Biochemist: The target is peptidase M15 from Bacteroidales, with this sequence: MNPFPVREPEREKLSEHFTITEMSRSATAIRHGWDNKPTELAVVNLRLLCENVLEPLRRRFGVLRITSGYRSKKVNEAVGGAEFSQHLYGEAADIFVPNAEVGKKMFDFIRQTLPYDQLIYECRRRDNAQWIHVSYSIEHLRRQHFMHYEMPDNSAKALRKVG

The starting binder is this nanobody: QVQLQESGGGLVQPGGSLRLSCAASGFTFSDHSMNWVRQAPGEGREWVSSIFKIGDKTYYADSVKGRFTIARDNVKNTLYLLMDSLKSDDTAVYYCARRNGRGAGLTRRGWSWGQGTQVTVSS

Backbone model:
């Protein structure tokens, strides 16, 4: 008889396909030896984000690669995040975009059909990285959206909408 | 400009009850979810409870579920926390808090806080 039963990670589920581990994974935290465990409020917020935004998006587009979810204050500072980033509260996720065609379809689907507070399309010219930042908040659902592009070298221009 | 003023704290024996109030002004109260946060001596601030702007959804920390009830009155611009079955571990300063939104202008703080009201649970 084993006197030390193996623990099941069952209560880390946020929704059907998302877990706390996935939504709080941080290479930055690992490199510095910091924990990146969400607060209780952040877990409430992450669950709402997953249920209202990420699960419907996943049903439409398949498995999503979440590149950033919850960030502790230390992690957020280290990655250069805004002082009052919604990632700090478990309200936001950054979703990997493999190419501009898929990115546009994902962005338009969220904008047209899902509840959100903030929705940002990012395209970084330097390494051609693209991602979508999306948030859901019990505090507000502003439905604020904008795109941030770096243009070609001789005509670079960022277009942003904050509201 | 945002003003939050807590009241109703005090000294109470274990198993007792208290009702905290928070008077809000300087913003449209009914447009914001509201929160209770507490801070025990020597500890960081701990989230206690949240209520949605129209009052239809409430959320609680595991440590207070079943004992505390958050409520709001959007006519009187007042937030409440009804605390029952109080324990010594509930001893803290209790803050009424609003998460600052991201409107047309950027805010400089993540939260607006009241001054807090002391709750002490002691025999």
């Amino acid at each position: 008889m084993n006197p030390f039963p193996v623990r099941e990670p069952e209560r880390e589920k946020l929704s059907e396909h998302f877990t706390i581990t996935e939504m709080s994974r941080s290479a930055t935290a690992i490199r510095h030896g910091w924990d990146n465990k969400p607060t209780e409020l952040a877990v409430v917020n992450l669950r709402l984000l997953c249920e209202n935004v990420l699960e419907p998006l996943r049903r439409r587009f398949g498995v999503l690669r979440i590149t950033s979810g919850y960030r502790s204050k230390k992690v957020n500072e280290a990655v250069g995040g805004a002082e009052f980033s919604q990632h700090l509260y478990g309200e936001a996720a950054d979703i990997f975009v493999p190419n501009a065609e898929v990115g546009k379809k994902m962005f338009d689907f969220i904008r047209q059909t899902l509840p959100y507070d903030q929705l940002i399309y990012e395209c970084r010219r330097r390494d051609n990285a693209q991602w979508i930042h999306v948030s859901y908040s019990i505090e507000h659902l502003r439905r604020q959206h904008f795109m941030h592009y770096e243009m070609p070298d001789n005509s670079a221009k960022a277009l942003r909408k904050v509201g | 400009q945002v003003q939050l003023q807590e009241s109703g704290g005090g000294l109470v024996q274990p198993g007792g009850s208290l009702r905290l109030s928070c008077a809000a002004s300087g913003f449209t109260f009914s447009d914001h979810s509201m929160n209770w946060v507490r801070q025990a001596p020597g500890e960081g601030r701990e989230w206690v409870s949240s209520i949605f702007k129209i009052g239809d959804k409430t959320y609680y920390a595991d440590s207070v579920k079943g004992r505390f009830t958050i409520a709001r009155d959007n006519v009187k611009n007042t937030l409440y926390l009804l605390m029952d079955s109080l324990k010594s571990d509930d001893t803290a300063v209790y803050y009424c808090a609003r998460r600052n939104g991201r409107g047309a202008g950027l805010t400089r703080r993540g939260w607006s806080w009241g001054q807090g009201t002391q709750v002490t649970v002691s025999s």

Structural biologist: All structures and outcomes here are a model's predictions, plausible but not verified by measurement.

Biochemist: Numbering each chain sequentially, what does Ser33Gly/Gly101Asn in the binder do?

Structural biologist: It is predicted to be strongly advantageous and becomes the baseline. In CDR1, Ser33 hydrogen-bonds to the backbone of target Ile138, whereas Gly33 bonds backbone to backbone with target Glu139. In CDR3, Asn101 adds a side chain that lies against target His140 and hydrogen-bonds to target Arg142. Either replacement could supply the gain.

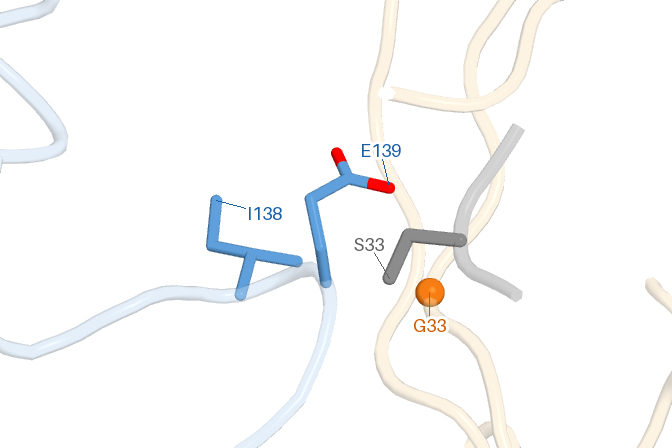
Ser33Gly beside target Ile138 and Glu139, with the old side chain gray, the new residue orange and the target blue. The close-ups each come from a single predicted structure, whose polar contacts are dashed; the text counts only contacts that most of the models share.

Biochemist: What about Gly33Thr/Arg99Tyr/Ala104Gly?

Structural biologist: This candidate is predicted to be severely damaging, with no reliable placement on the target. In the baseline, Arg99 in CDR3 forms a salt bridge with target Glu91 and contacts target Tyr89 and Glu139. Losing its charge at this acidic patch is a plausible cause, though the other replacements may contribute.

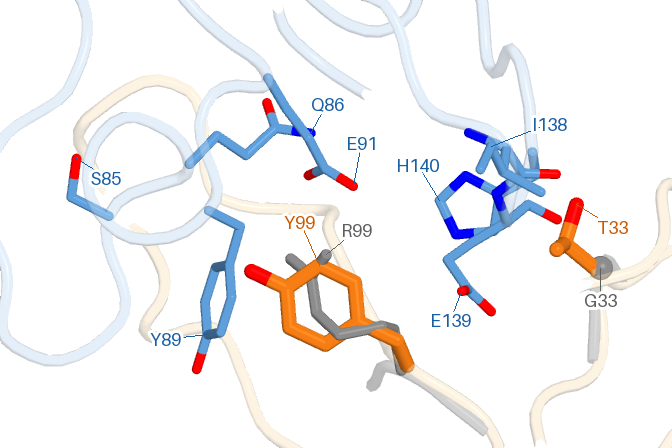
Arg99Tyr and Gly33Thr laid onto the baseline pose, near target Tyr89, Glu91, Ile138 and Glu139.

Biochemist: And Asn101Pro/Gly110Asp, both in CDR3?

Structural biologist: The pair is predicted to be tolerated, without a gain, so the baseline stands. Asp110 reaches target Phe84 and Tyr89, which glycine only grazes, and hydrogen-bonds to the tyrosine. Pro101, however, gives up the bond to target Arg142 and most contact with His140. The effects may cancel.

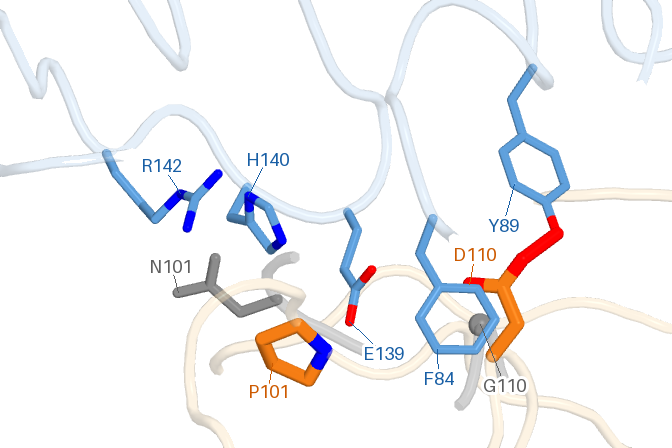
Asn101Pro/Gly110Asp with target Phe84, Tyr89, His140 and Arg142.

Biochemist: How does Ser50Val/Gly110Asp fare?

Structural biologist: It is predicted to be advantageous, and both replacements are kept. Asp110 again engages target Phe84 and Tyr89, and binder Trp111 also bonds to that tyrosine. In CDR2, Val50 touches target Ile138 as serine does, but a nonpolar side chain probably suits isoleucine better.

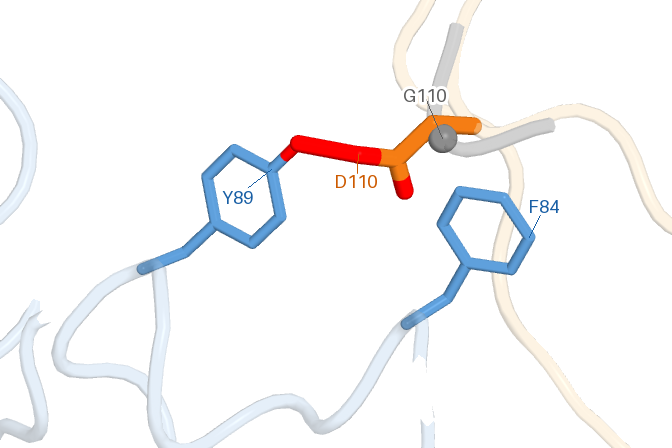
Gly110Asp beside target Phe84 and Tyr89.

Biochemist: What happens with Tyr59Leu/Arg99Tyr?

Structural biologist: The prediction is severely damaging, and no dependable complex emerges. In the baseline, Tyr59 in CDR2 covers target Val44 and Leu48, while Arg99 pairs with target Glu91. Both candidates carrying Arg99Tyr lose their placement, which points toward that salt bridge without isolating it.

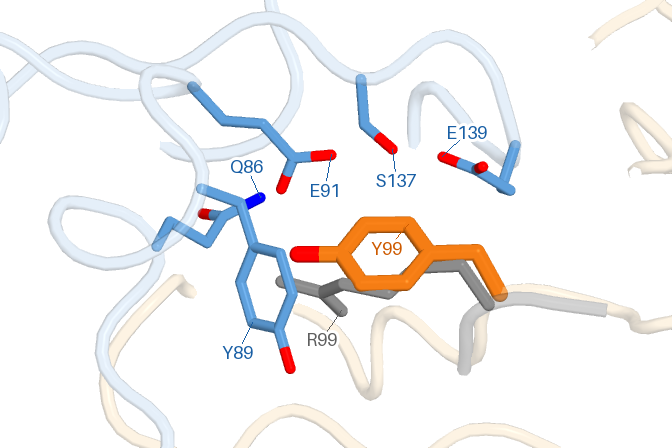
Arg99Tyr laid onto the baseline pose, near target Tyr89, Glu91 and Glu139.

Biochemist: And His32Tyr/Arg102Val?

Structural biologist: Predicted to be advantageous, this becomes the baseline. In CDR3, Val102 keeps arginine's contact with target Phe84 and its backbone bond to target Arg142, and adds target Tyr89. A compact nonpolar group may fit these rings better. The backbones of binder Gly103 and Ala104 gain bonds to target Phe84 and Gln118 respectively, although binder Gly33 and Asn35 lose theirs to target Glu139. Position 32 in CDR1 hardly meets the target either way, so its share is unclear.

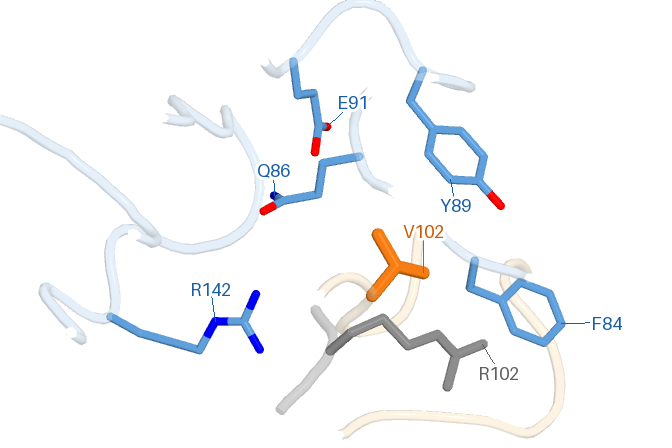
Arg102Val among target Phe84, Tyr89 and Arg142.

Biochemist: What does Gly33Ala/Arg108Lys do?

Structural biologist: It is predicted to be tolerated, about level with the baseline, which stays. Before and after, binder position 33 only brushes target Ile138 and Glu139, and position 108 in CDR3 only brushes target Phe84. Binder Val50 loses its contact with target Ile138, at no evident net cost.

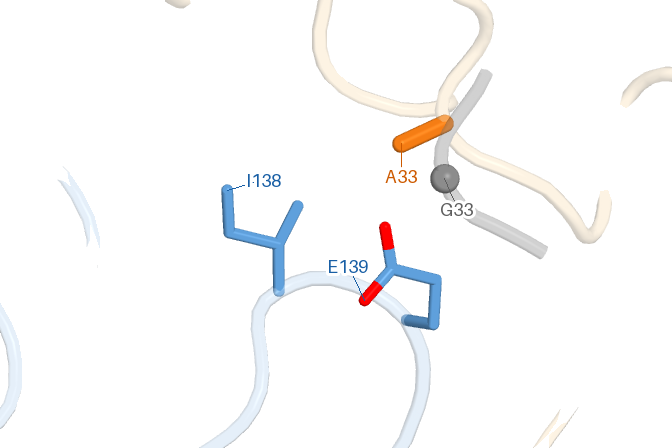
Gly33Ala beside target Ile138 and Glu139.

Biochemist: And Gly33Ser/Ala104Gly?

Structural biologist: That candidate is predicted to be strongly damaging. Ser33 gains a backbone bond to target Glu139, but Gly104 loses the one to target Gln118. The binder shifts, with its Val102 leaving target Phe84 and Tyr89. Glycine may loosen CDR3, or serine may displace the binder.

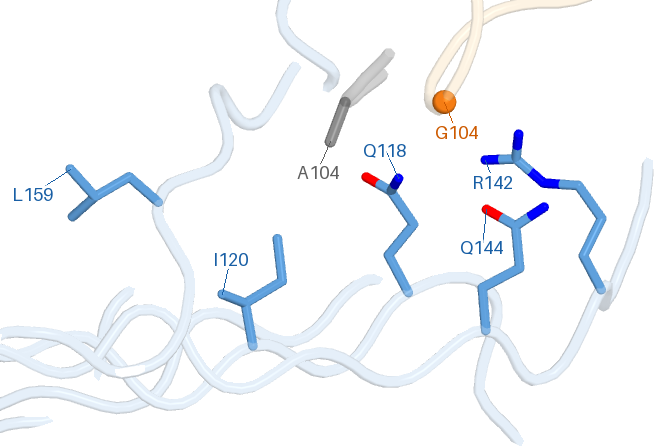
Ala104Gly near target Gln118, Ile120 and Arg142.

Biochemist: What about Gly33His/Ala104Lys at the same positions?

Structural biologist: It too is predicted to be strongly damaging. His33 hydrogen-bonds to the backbone of target Ile138, and Lys104 keeps the bond to target Gln118 while reaching Ile120. Meanwhile, binder Val50 and Phe52 lose contact with target Ile138 and Leu48 respectively. The added bulk may win local contacts at the expense of CDR2's hydrophobic fit.

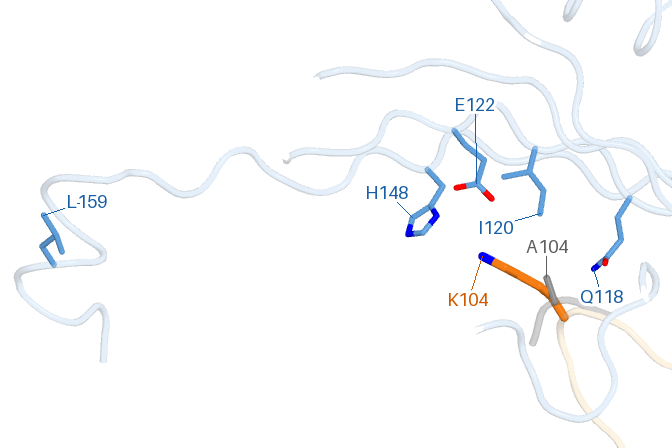
Ala104Lys near target Gln118 and Ile120.

Biochemist: How does Gly33Ser/Asp110Gly compare with the baseline?

Structural biologist: The predicted effect is severely damaging. Ser33 adds hydrogen bonds to target Glu139, but Gly110 surrenders aspartate's packing against target Phe84 and Tyr89 and its bond to the tyrosine. Uncovering those rings is a likely cost, although Ser33 may share the blame.

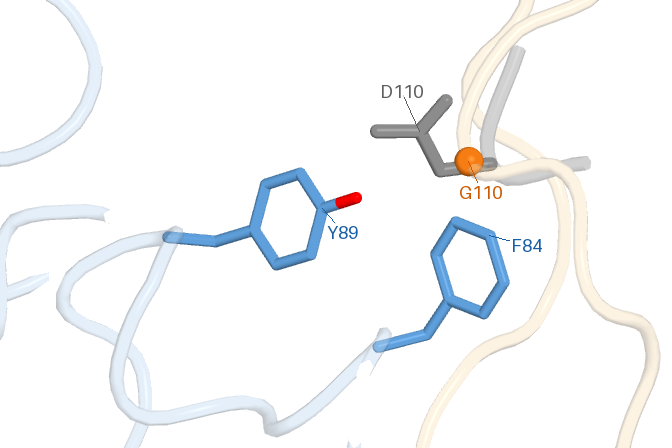
Asp110Gly beside target Phe84 and Tyr89.

Biochemist: And Tyr59Met/Arg99Glu?

Structural biologist: This is predicted to be severely damaging, leaving the binder without a credible pose. Glu99 would put a negative charge beside target Glu91 and Glu139, presumably turning attraction into repulsion. Replacing binder Tyr59, which rests on target Val44, may add to the harm.

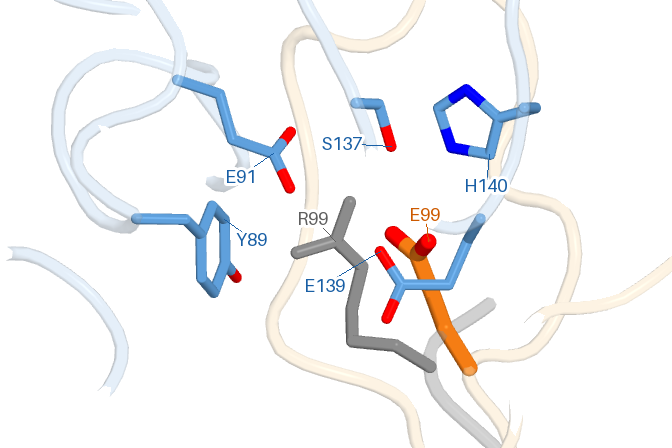
Arg99Glu laid onto the baseline pose, near target Tyr89, Glu91 and Glu139.

Biochemist: What comes of Phe52Tyr/Asp110Leu?

Structural biologist: The pair is predicted to be strongly damaging. In CDR2, Tyr52 retains target Ile138 but loses Leu48. Leu110 still covers target Phe84 and Tyr89, yet its side chain cannot hydrogen-bond. That suggests packing alone may be insufficient at 110, though the extra hydroxyl at 52 could also be responsible.

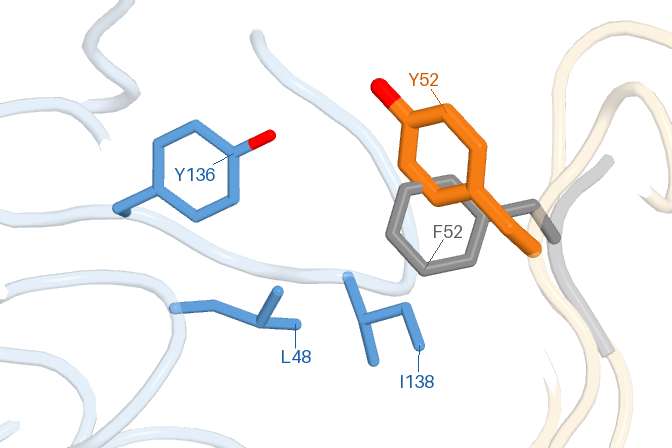
Phe52Tyr near target Leu48, Tyr136 and Ile138.

Biochemist: And Gly33Ser/Asn101Gly?

Structural biologist: Restoring these two starting residues is predicted to be strongly damaging. Ser33 bonds to target Ile138 and Glu139, but Gly101 loses asparagine's hold on target His140 and Arg142. Binder Val102 also leaves target Phe84 and Tyr89, so a side chain at 101 may help seat the neighboring loop.

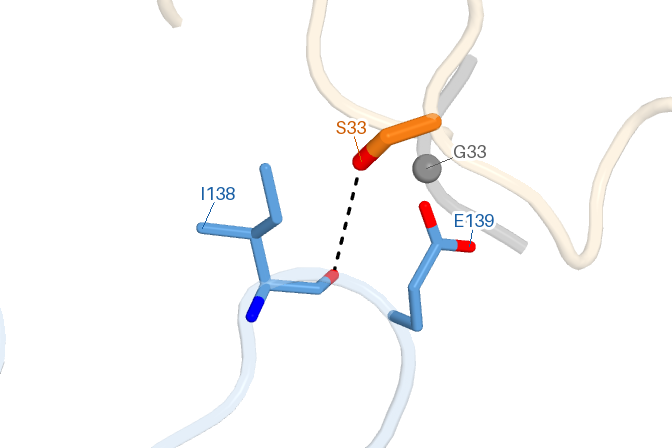
Gly33Ser beside target Ile138 and Glu139.

Biochemist: What about Gly33Ala/Gly103Thr?

Structural biologist: It is predicted to be damaging. Ala33 gains contact with target Ile138 and Glu139. Thr103 exchanges glycine's backbone bond with target Phe84 for a bond to target Arg142, while binder Val102 loses its own bond to that arginine and its contact with target Tyr89. Since Ala33 is tolerated in another pairing, Thr103 is the likelier cause.

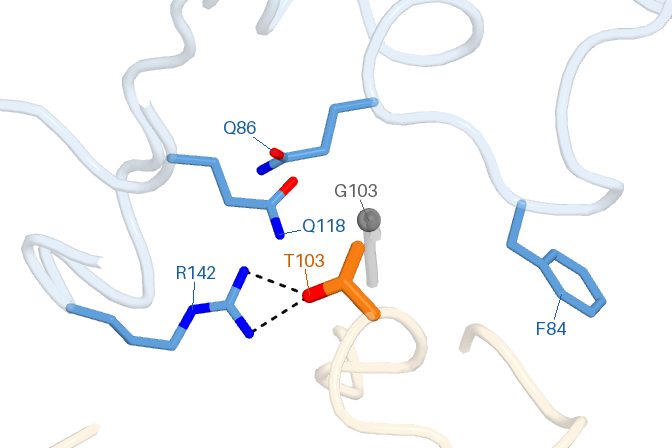
Gly103Thr near target Phe84, Gln118 and Arg142.

Biochemist: How does Val50Ala/Asn101Asp/Val102Met turn out?

Structural biologist: The combination is predicted to be damaging. Asp101 and Met102 keep their predecessors' target partners, but the shorter Ala50 no longer holds target Ile138. That lost hydrophobic contact is the most visible explanation, although the three effects cannot be separated.

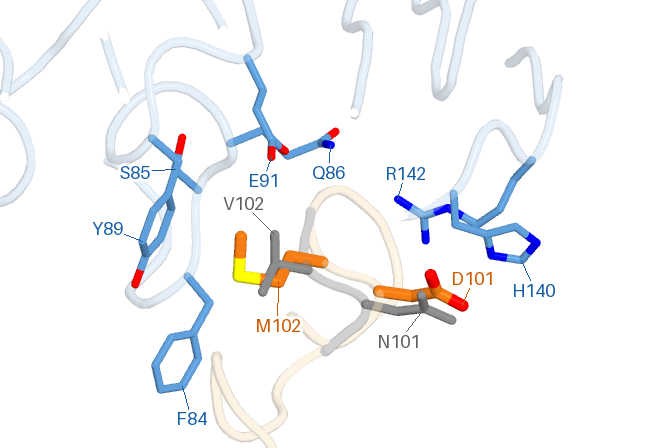
Val102Met and Asn101Asp with target Phe84, Tyr89, His140 and Arg142.

Biochemist: And Phe52His/Asn101Pro/Arg108Lys?

Structural biologist: This candidate is predicted to be advantageous, and all three replacements enter the baseline. His52 keeps target Ile138 but releases Leu48, Pro101 rests against target His140 and Arg142 without asparagine's hydrogen bond, and Lys108 stays peripheral. Elsewhere, binder Gly33 and Asn35 regain their bonds to target Glu139, and binder Val50 reaches target Leu41. The benefit may lie in overall seating, since the replaced residues' own contacts do not explain it.

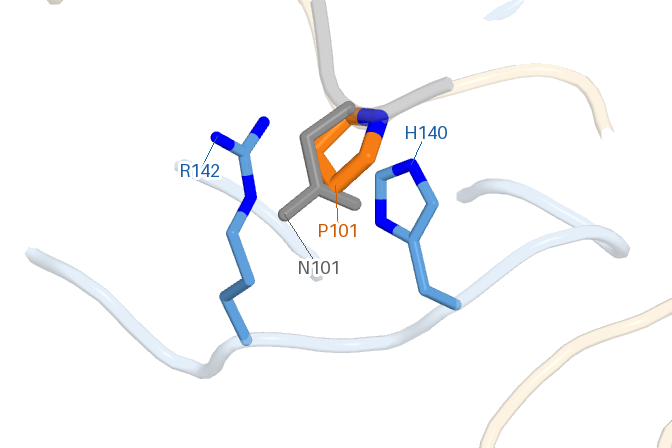
Asn101Pro beside target His140 and Arg142.

Biochemist: What does Met34Arg/Arg109Leu do?

Structural biologist: The prediction is damaging. Before and after, position 34 in CDR1 only skims target Glu139, and 109 in CDR3 only skims target Phe84. Binder Val50 and Tyr59 lose contact with target Leu41 and Leu48 respectively, suggesting an indirect effect whose cause is unclear.

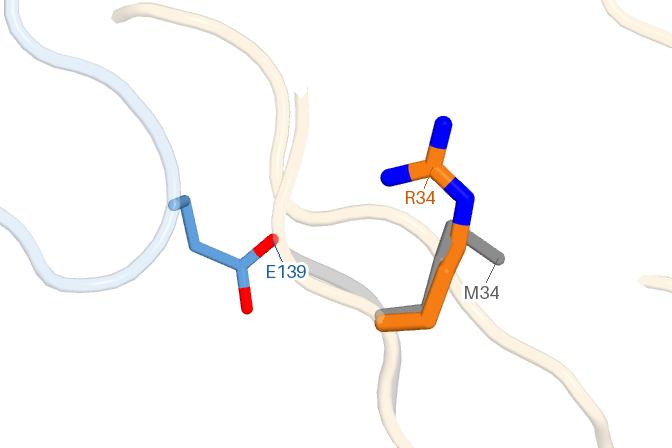
Met34Arg near target Glu139.

Biochemist: And Pro101His/Gly103Trp?

Structural biologist: It is predicted to be damaging, so the baseline holds. His101 keeps proline's contacts with target His140 and Arg142. Trp103 reaches target Gln144 but forfeits the backbone bond with Phe84, while binder Val102 and Ala104 lose their links to target Tyr89 and Gln118. As with threonine, a side chain at 103 seems to disturb the loop's fit.

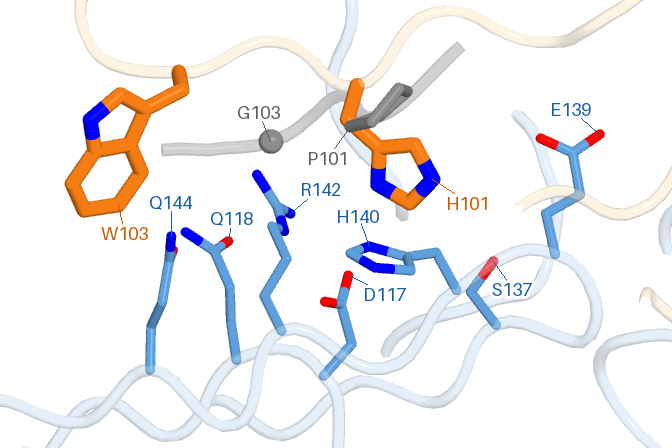
Pro101His/Gly103Trp near target Gln118, His140, Arg142 and Gln144.

Biochemist: Which design is best overall?

Structural biologist: The one carrying His32Tyr/Ser33Gly/Ser50Val/Phe52His/Gly101Pro/Arg102Val/Arg108Lys/Gly110Asp. Together, these are predicted to be strongly advantageous over the start, with a confidently modelled interface. Its sequence is: QVQLQESGGGLVQPGGSLRLSCAASGFTFSDYGMNWVRQAPGEGREWVSVIHKIGDKTYYADSVKGRFTIARDNVKNTLYLLMDSLKSDDTAVYYCARRNPVGAGLTKRDWSWGQGTQVTVSS

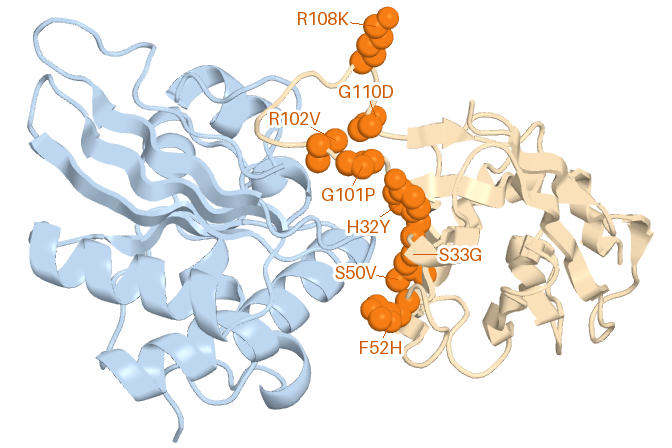
The final complex, with the target pale blue, the binder pale orange and side chains that differ from the start as orange spheres.

Biochemist: So what does this target want from a binder?

Structural biologist: Because the replacements come in groups, individual preferences are inferences. The predictions favor a positive binder Arg99 facing target Glu91 and Glu139. Against target Phe84 and Tyr89, they favor compact, nonpolar Val102 and an Asp110 that both packs and hydrogen-bonds. Proline or asparagine at binder position 101 covers target His140 and Arg142, while binder Gly103 and Ala104 supply backbone bonds.

The target's hydrophobic patch of Leu41, Val44, Leu48 and Ile138 is best met by binder Val50 and the rings of Trp47, His52 and Tyr59. Nearby, binder Gly33 and Asn35 bond to target Glu139.

The predictions disfavor removing or reversing the charge at binder position 99, going larger than alanine at 33, adding bulk at 103, and cutting 101, 104 or 110 back to glycine. They also disfavor extra local contacts that come at the cost of the neighboring loops' fit.